Swaps in a minibinder against a Perkinsus olseni SANT domain-containing protein

The site posed a problem of mixed chemistry. Its helical surface offered small hydrophobic patches of alanine, valine and leucine, set among charged side chains of both signs. A binder had to cover the nonpolar parts while accommodating the charges beside them. The target was a SANT domain-containing protein from Perkinsus olseni, and the binder was a 65-residue miniprotein. All structures and binding effects here were model predictions, and experiments might show something different.

Target sequence: MEEKAVAAAEERAKAEEEQARHRAEERLRLRQAGRERKMREQQLRQEAIEQRTKEKAEAERERLQQKAAERVAYLEARERVAEKLKMVDANAYREVLSRMDREEVLQYSNISGEQAFVDLIQEKLKGDEEEDDSAEWSEEELAKLTKALSKYPGGTRDRWTKIREFLGTKTEKDIIAKADELKSRLYSRKR

Starting binder: SMKEEYKKLFEEYKGDPSAARKLFLKIAKEQNYNEKVLDIIEGYDMDDEDDREKAFNQIMEVLSQ

Computed backbone of the complex, before any changes:
């Protein structure tokens, strides 16, 4: 009687151990499948990030190339205007061109009529006779400018307005231009 | 040979400021709008023959890098 009960208990214990082993194996397979799925998802995320980074870099390169192409187009337009100005007045073309803004250059680059360039030269140089008188700086005015630049150093709020009021005889444009000239002028006794 | 072709063209055009400017802009376009080349073109006085030669030499040096 006791031998039958012990044998049945041993058989149940063996069956439970076998089921536990099968459950352990199935849990391992599920964990491995989960790891593989997670790795594939991580790889896809990484590939998506790399693709977006690549697309962003390409868009930036295209933007920079478009900006450079616009720069070249402007330089070509400027050359066309320069050629037409030289044909009308070879001695004045450089000064006239220096007085044209970007939009004027682009506008005139598409104009073929010679008379438009004759008129442009006259318009841009019309003020030279008047500006020559007003552009001259007396020694007294230069001394005042030097004093004003010291009194109102860089970083002063409304610096150029204050300097203009201090001088009383020049525009802010003239003052800025002269200050830049003095700053760039080399007071070297030799090279 | 690209550099040889540009040099041949420059020797032909270096005496004419307008032709030299057009050549330099052509080079800039063929070099994918290289900004260093464009900076050189804008930085020199193309009506000065010495400046044209300096600009060309600097452009060729940039293209060698």
């Amino acid at each position: 009687m006791e031998e039958k009960a012990v044998a049945a208990a041993e058989e149940r214990a063996k069956a439970e151990e076998e089921q536990a082993r099968h459950r352990a194996e199935e849990r391992l397979r599920l964990r491995q499948a989960g790891r593989e799925r997670k790795m594939r998802e991580q790889q896809l995320r990484q590939e998506a990030i790399e693709q977006r980074t690549k697309e962003k870099a390409e868009a930036e390169r295209e933007r920079l190339q478009q900006k450079a192409a616009e720069r070249v187009a402007y330089l070509e337009a400027r050359e066309r205007v320069a050629e037409k100005l030289k044909m009308v007045d070879a001695n004045a073309y450089r000064e006239v061109l220096s007085r044209m803004d970007r939009e004027e250059v682009l506008q005139y680059s598409n104009i073929s009529g010679e008379q438009a360039f004759v008129d442009l030269i006259q318009e841009k140089l019309k003020g030279d006779e008047e500006e020559d008188d007003s552009a001259e700086w007396s020694e007294e005015e230069l001394a005042k400018l030097t004093k004003a630049l010291s009194k109102y150093p860089g970083g002063t709020r409304d610096r150029w307005t204050k300097i203009r009021e201090f001088l009383g005889t020049k525009t802010e444009k003239d003052i800025i231009a002269k200050a830049d000239e003095l700053k760039s002028r080399l007071y070297s006794r030799k090279r | 040979s690209m550099k040889e072709e540009y040099k041949k063209l420059f020797e032909e055009y270096k005496g004419d400021p307008s032709a030299a400017r057009k050549l330099f802009l052509k080079i800039a376009k063929e070099q994918n709008y290289n900004e260093k080349v464009l900076d050189i073109i804008e930085g020199y006085d193309m009506d000065d023959e010495d400046d044209r030669e300096k600009a060309f030499n600097q452009i060729m040096e940039v293209l060698s890098q």

At the start, the binder's second helix presented S18, R21, K22 and K29 to the target's acidic E76, E79 and E83, while its L25 lay against target L75 and E76. Binder Y33, in a loop, and L38, in the third helix, covered the area around target A68 and V72. Binder D39 and E42 paired with target R71, and the loop residues D45 and D47 reached target R94. A script chose the swaps, and each trial was made on the best design so far, called the baseline.

In trial 1, with R21Q+K29Y, the binder was predicted to hold the target less firmly. Both positions lay in the second helix, where R21 had formed a salt bridge with target E79, and K29 had paired with E76 while resting on V72. The variant had no reliable pose, so its contacts were unknown. Removing positive charge opposite an acidic stretch may have hurt, but the cost could not be assigned to either swap. Neither was kept.

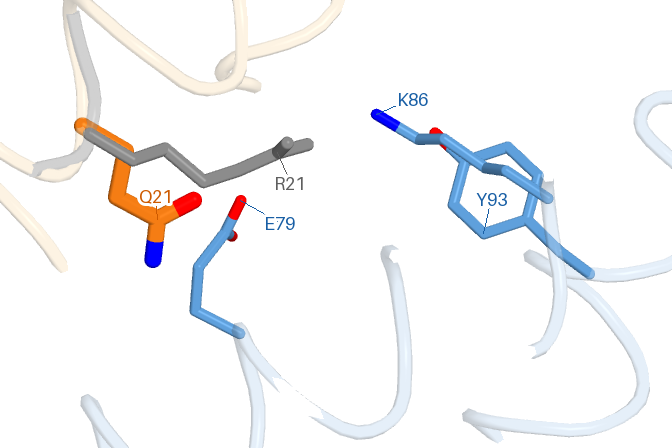
R21Q near target E79, K86 and Y93, with the variant laid onto the earlier pose, the old side chain in gray, the new in orange and target residues in blue. The close-ups each come from a single predicted structure, whose polar contacts are dashed; only those that persist from model to model count as bonds in the text.

In trial 2, carrying S18N+L38I, the modelled complex appeared more stable than the baseline. Binder S18, in the second helix, had hydrogen-bonded to target E79. The longer N18 instead lay against E83 and hydrogen-bonded to K86, a setting that suits an amide. I38 covered target A68, R71 and V72 just as leucine had. The visible change was at position 18, although a better fit of the branched isoleucine could also have contributed. Both swaps entered the baseline.

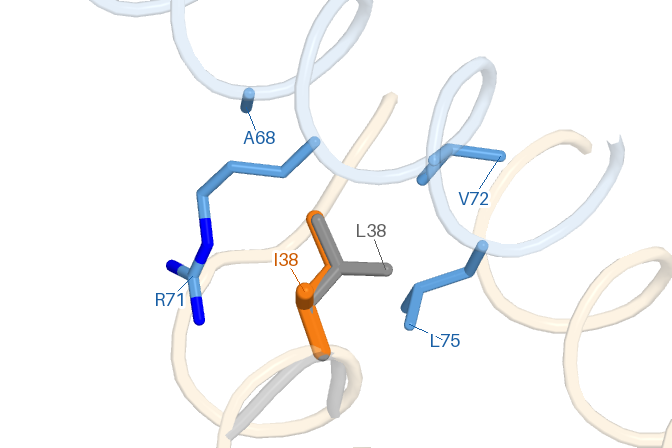
L38I beside target A68, R71, V72 and L75, with the old binder laid onto the new pose.

In trial 3, for the N32P+Y33K variant, the interface was predicted to bind worse. In the binder's loop, N32 had hydrogen-bonded to target Q65, and Y33 had spread over Q65, A68, A69 and V72. P32 only grazed Q65, and K33 found no lasting contact. A flexible, charged lysine was probably a poor cover for this largely nonpolar patch, and proline may also have reshaped the loop. The baseline stayed.

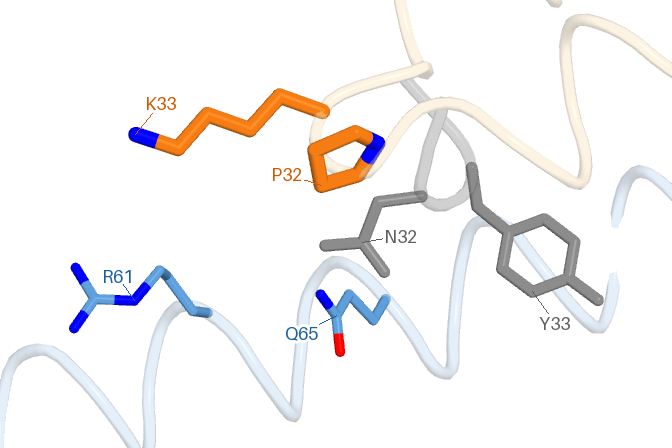
N32P+Y33K near target R61 and Q65, with the old binder laid onto the new pose.

In trial 4, computed affinity following N32P+Y33F turned out lower. P32 again lost the hydrogen bond to target Q65. F33 kept an aromatic ring, but it sat against R61 and Q65, away from A68, A69 and V72. This suggested that the ring's placement mattered, and that the rigid proline next door might have displaced it. The pair was dropped.

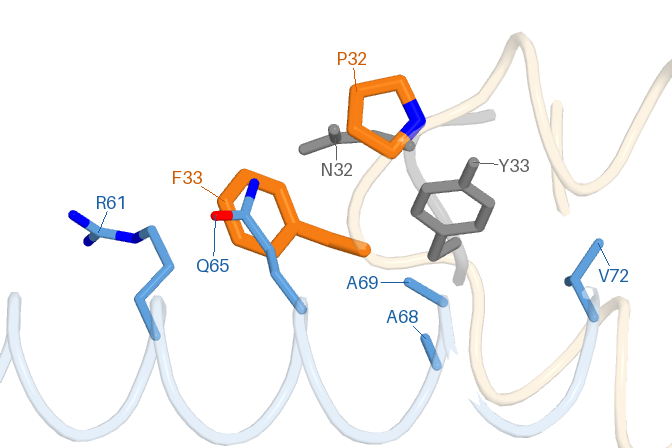
N32P+Y33F with target R61, Q65, A68, A69 and V72.

In trial 5, with N32T+E35M, the binder was expected to hold the target about as firmly as the baseline did. T32 gave up the hydrogen bond to target Q65. In the third helix, E35 had only brushed target L64, A68 and R71, whereas the nonpolar M35 settled against A68. Either both changes mattered little or a small gain offset a small loss. Neither swap was carried forward.

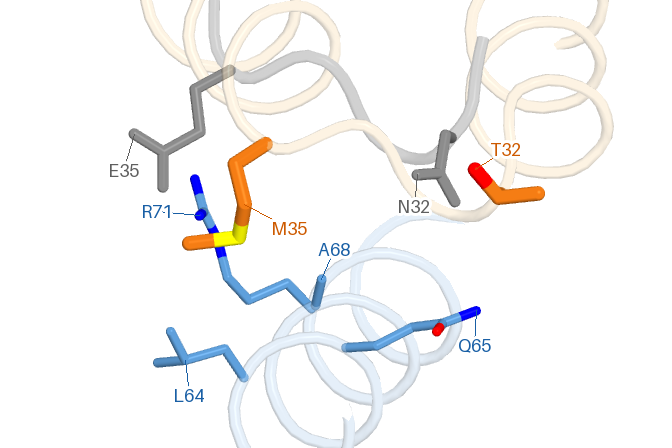
N32T+E35M with target L64, Q65, A68 and R71.

In trial 6, carrying K22E+E42R, the predicted complex appeared far less stable than the baseline. Binder K22 had formed a salt bridge with target E83, and binder E42 had paired with R71 while lying against L75. The swaps reversed both charges, and no dependable pose emerged. In the old arrangement, acid would have faced acid and arginine would have faced arginine, so repulsion was a likely cause. The baseline was retained.

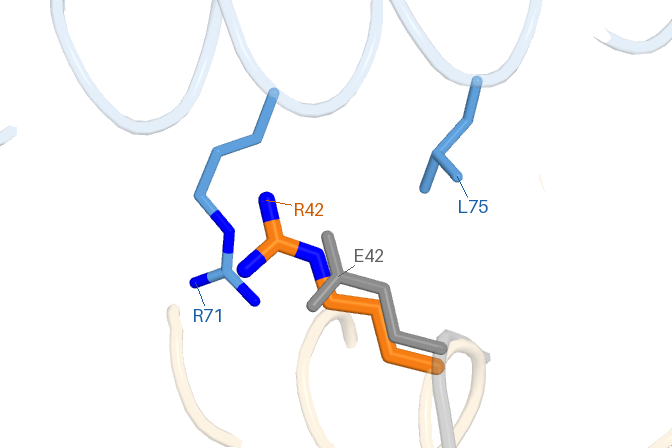
E42R near target R71 and L75, with the variant laid onto the earlier pose.

In trial 7, for the I41L+E42Q variant, the interface was computed to bind far worse. In the third helix, I41 had barely reached target L75, and L41 made no persistent contact. Q42 still lay against L75, but a hydrogen bond to R71 replaced the salt bridge. Since glutamine closely matches glutamate in shape, the result pointed to the lost negative charge, though the swap at 41 might have disturbed the binder's own packing. Both were discarded.

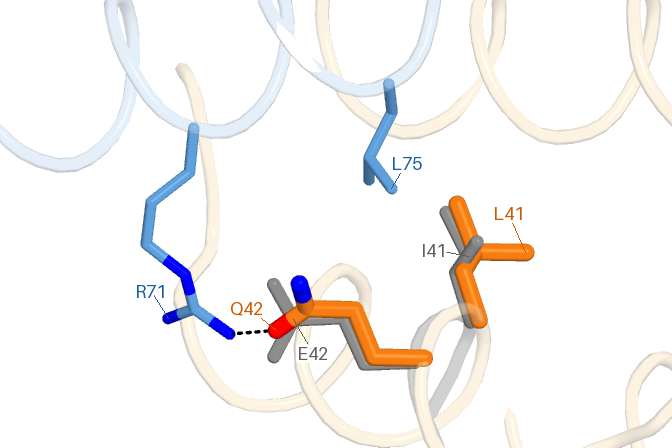
I41L+E42Q with target R71 and L75.

In trial 8, predicted affinity following N18E+I38F turned out much lower. Binder N18 had sat by target E83 and K86, and I38 against A68, R71 and V72. The variant could not be placed with confidence. A glutamate at 18 may have been repelled by E83, and a phenylalanine at 38 may have been too bulky for the space, but neither idea was tested alone. The baseline stood.

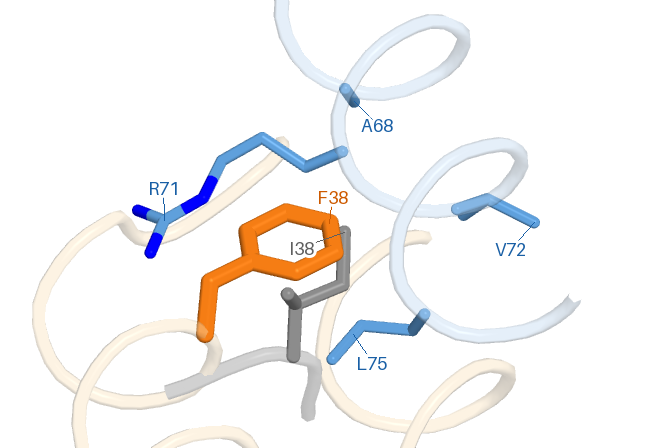
I38F with target A68, R71, V72 and L75.

In trial 9, with I40N+D45N, the modelled binder held the target less firmly. Neither I40, in the third helix, nor D45, in the following loop, had a steady target contact in this baseline. N40 now grazed target G154 and G155, and N45 grazed D180. Binder E35 and D39 gained salt bridges to target R157, and K29 gained packing against E76, but Y33 came off A68, A69 and V72. The interface seemed to have shifted, with the new contacts failing to repay the uncovered patch. The swaps were not kept.

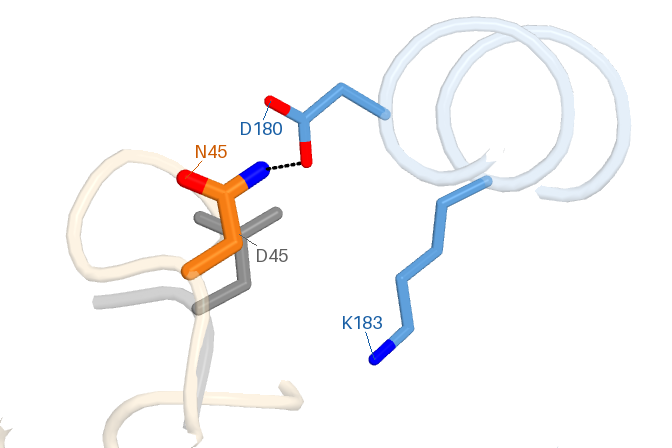
D45N with target D180 and K183.

In trial 10, carrying I38L+E42A, the complex was predicted to be far less stable than the baseline. No trustworthy pose was found. Position 38, facing target A68, R71 and V72, had merely returned to its starting leucine. Alanine at 42, however, could not pair with R71 and offered little to L75, which made it the likelier source of such a large loss. The baseline was unchanged.

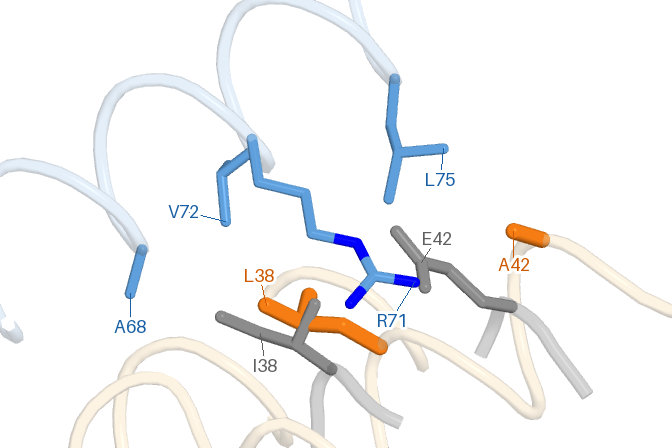
I38L+E42A with target A68, R71, V72 and L75.

In trial 11, for the D39Y+E42V variant, the interface was expected to bind much worse. D39 and E42, about a turn apart on the binder's third helix, had both formed salt bridges with target R71. The variant's pose was too uncertain to read. Tyrosine and valine added hydrophobic surface but presumably left the arginine without its acidic partners. Neither was retained.

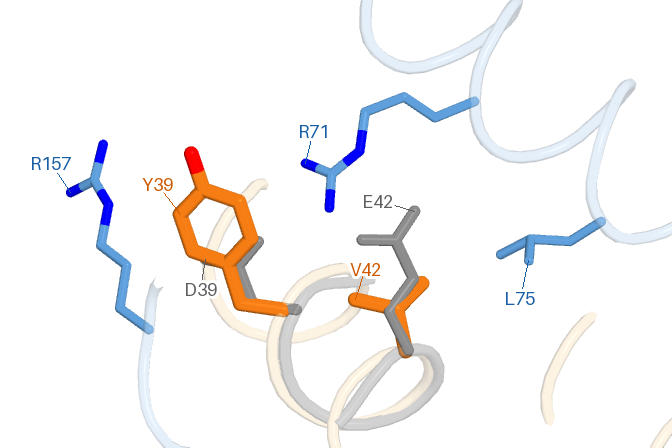
D39Y+E42V near target R71, L75 and R157, with the variant laid onto the earlier pose.

In trial 12, modelled affinity following K22R+Y33F turned out about the same. Binder R22 kept a positive charge and paired with target E79, where lysine had paired with E83. F33 no longer touched Q65 but stayed on A68, A69 and V72. The tyrosine hydroxyl therefore seemed dispensable, and the contrast with trial 4 strengthened the suspicion that proline had displaced the ring there. The baseline kept K22 and Y33.

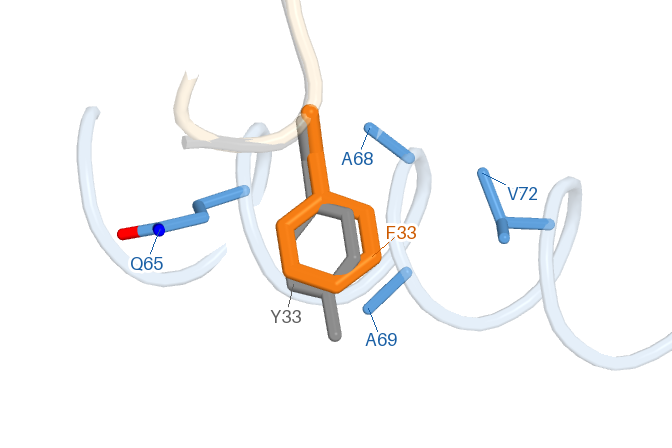
Y33F with target Q65, A68, A69 and V72.

In trial 13, with R21H+I38L, the binder's predicted hold on the target was weaker. H21 still lay against target E79, with a hydrogen bond in place of the salt bridge. L38 kept R71 and V72 but lost A68. The reduced coverage was consistent with isoleucine fitting better, although the histidine could equally have been responsible. The pair was set aside.

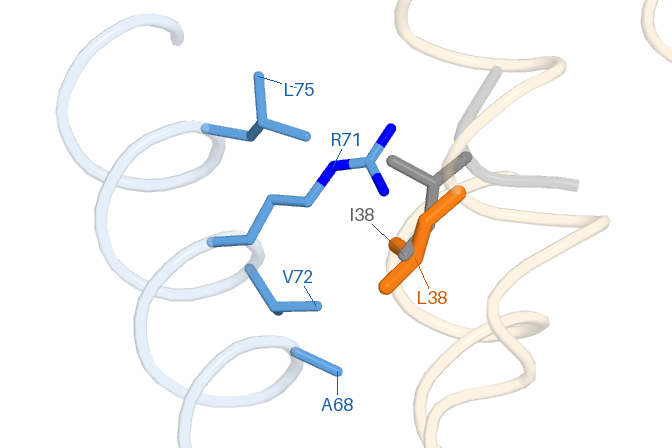
I38L with target A68, R71, V72 and L75.

In trial 14, carrying E42K+Y44F, the computed complex appeared much less stable than the baseline, and its pose was unreliable. Binder Y44, in a loop, had made no steady target contact, and phenylalanine removed only its hydroxyl. K42 put a positive charge where glutamate had paired with target R71. As in trial 6, repulsion from that arginine was a plausible explanation. Neither swap was adopted.

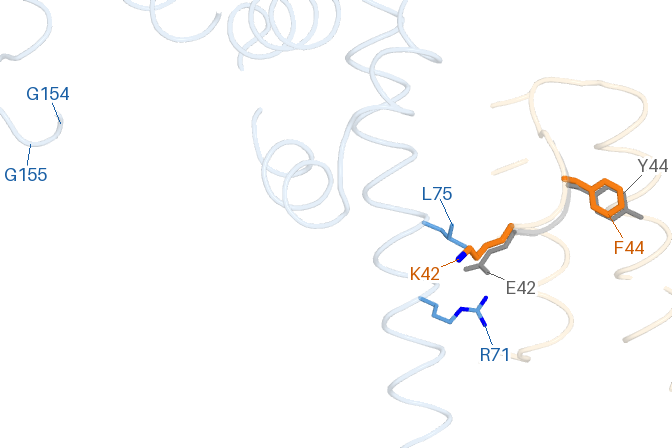
E42K+Y44F with target R71, L75, G154 and G155.

In trial 15, for the G15N+R21M variant, the interface was predicted to bind far better. Binder position 15, in a loop, had no lasting target contact as either glycine or asparagine. M21 stayed against target E79 but gave up arginine's salt bridge, so the contacts did not explain the gain. Methionine may have packed there without the cost of stripping water from a charge, or N15 may have steadied the loop. The result also cautioned against blaming trials 1 and 13 simply on lost charge at 21. Both swaps joined the baseline.

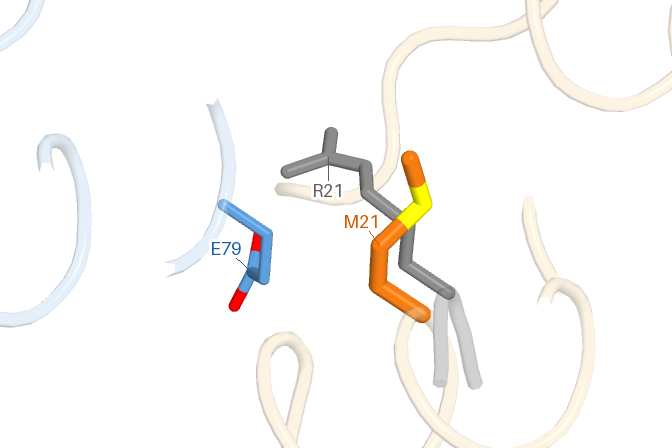
R21M with target E79.

In trial 16, expected affinity following K29I+Y33I turned out far lower. Binder I29 remained on target V72 but lost the salt bridge to E76, and I33 covered A68 and A69 without reaching Q65 or V72. Elsewhere, binder N18 gained a hydrogen bond to E79, M21 reached L75 and E35 paired with R71, while D47 lost its salt bridge to K86. These rearrangements apparently could not make up for the missing charge and ring. The swaps were dropped.

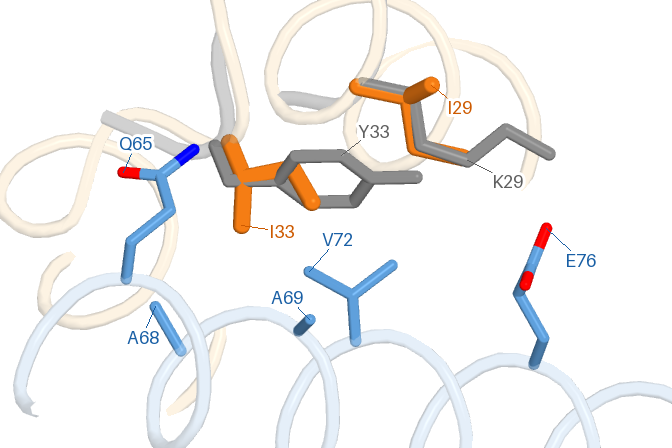
K29I+Y33I with target Q65, A68, A69, V72 and E76, with the old binder laid onto the new pose.

The best design overall came from trial 15 and carried G15N+S18N+R21M+L38I. It had a confidently modelled interface and was predicted to bind far better than the starting binder.

Final binder: SMKEEYKKLFEEYKNDPNAAMKLFLKIAKEQNYNEKVIDIIEGYDMDDEDDREKAFNQIMEVLSQ

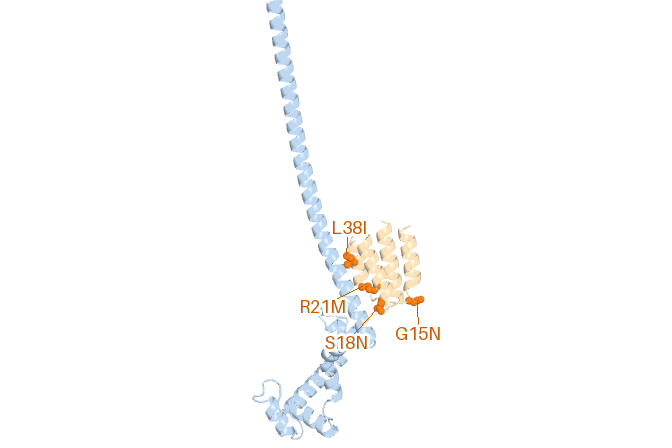
The whole final complex, with the target in pale blue, the binder in pale orange and the side chains that differ from the start as orange spheres.

Because swaps always came in pairs, the preference at any one position remained an inference. The predictions most consistently favored glutamate at binder position 42, facing target R71 and L75, with D39 as a supporting acid. Over the target's A68, A69 and V72 patch they favored an aromatic ring at 33, either tyrosine or phenylalanine, and a compact hydrophobic side chain at 38, with isoleucine in the best design. Along the second helix they favored positive charges at 22 and 29 for the target's glutamates, asparagine at 18 near E83 and K86, and methionine at 21 against E79, which arrived together with N15. Binder L25, against target L75 and E76, and D47, with K86, Y93 and R94, also carried the interface but were never varied, while D45 paired with R94 in only some models.

The predictions argued against neutralizing or reversing the charge at 42, replacing the ring at 33 with lysine or isoleucine, and putting proline at 32. More tentatively, they disfavored an acid at 18 or 22, an uncharged residue at 29 and a bulky ring at 38.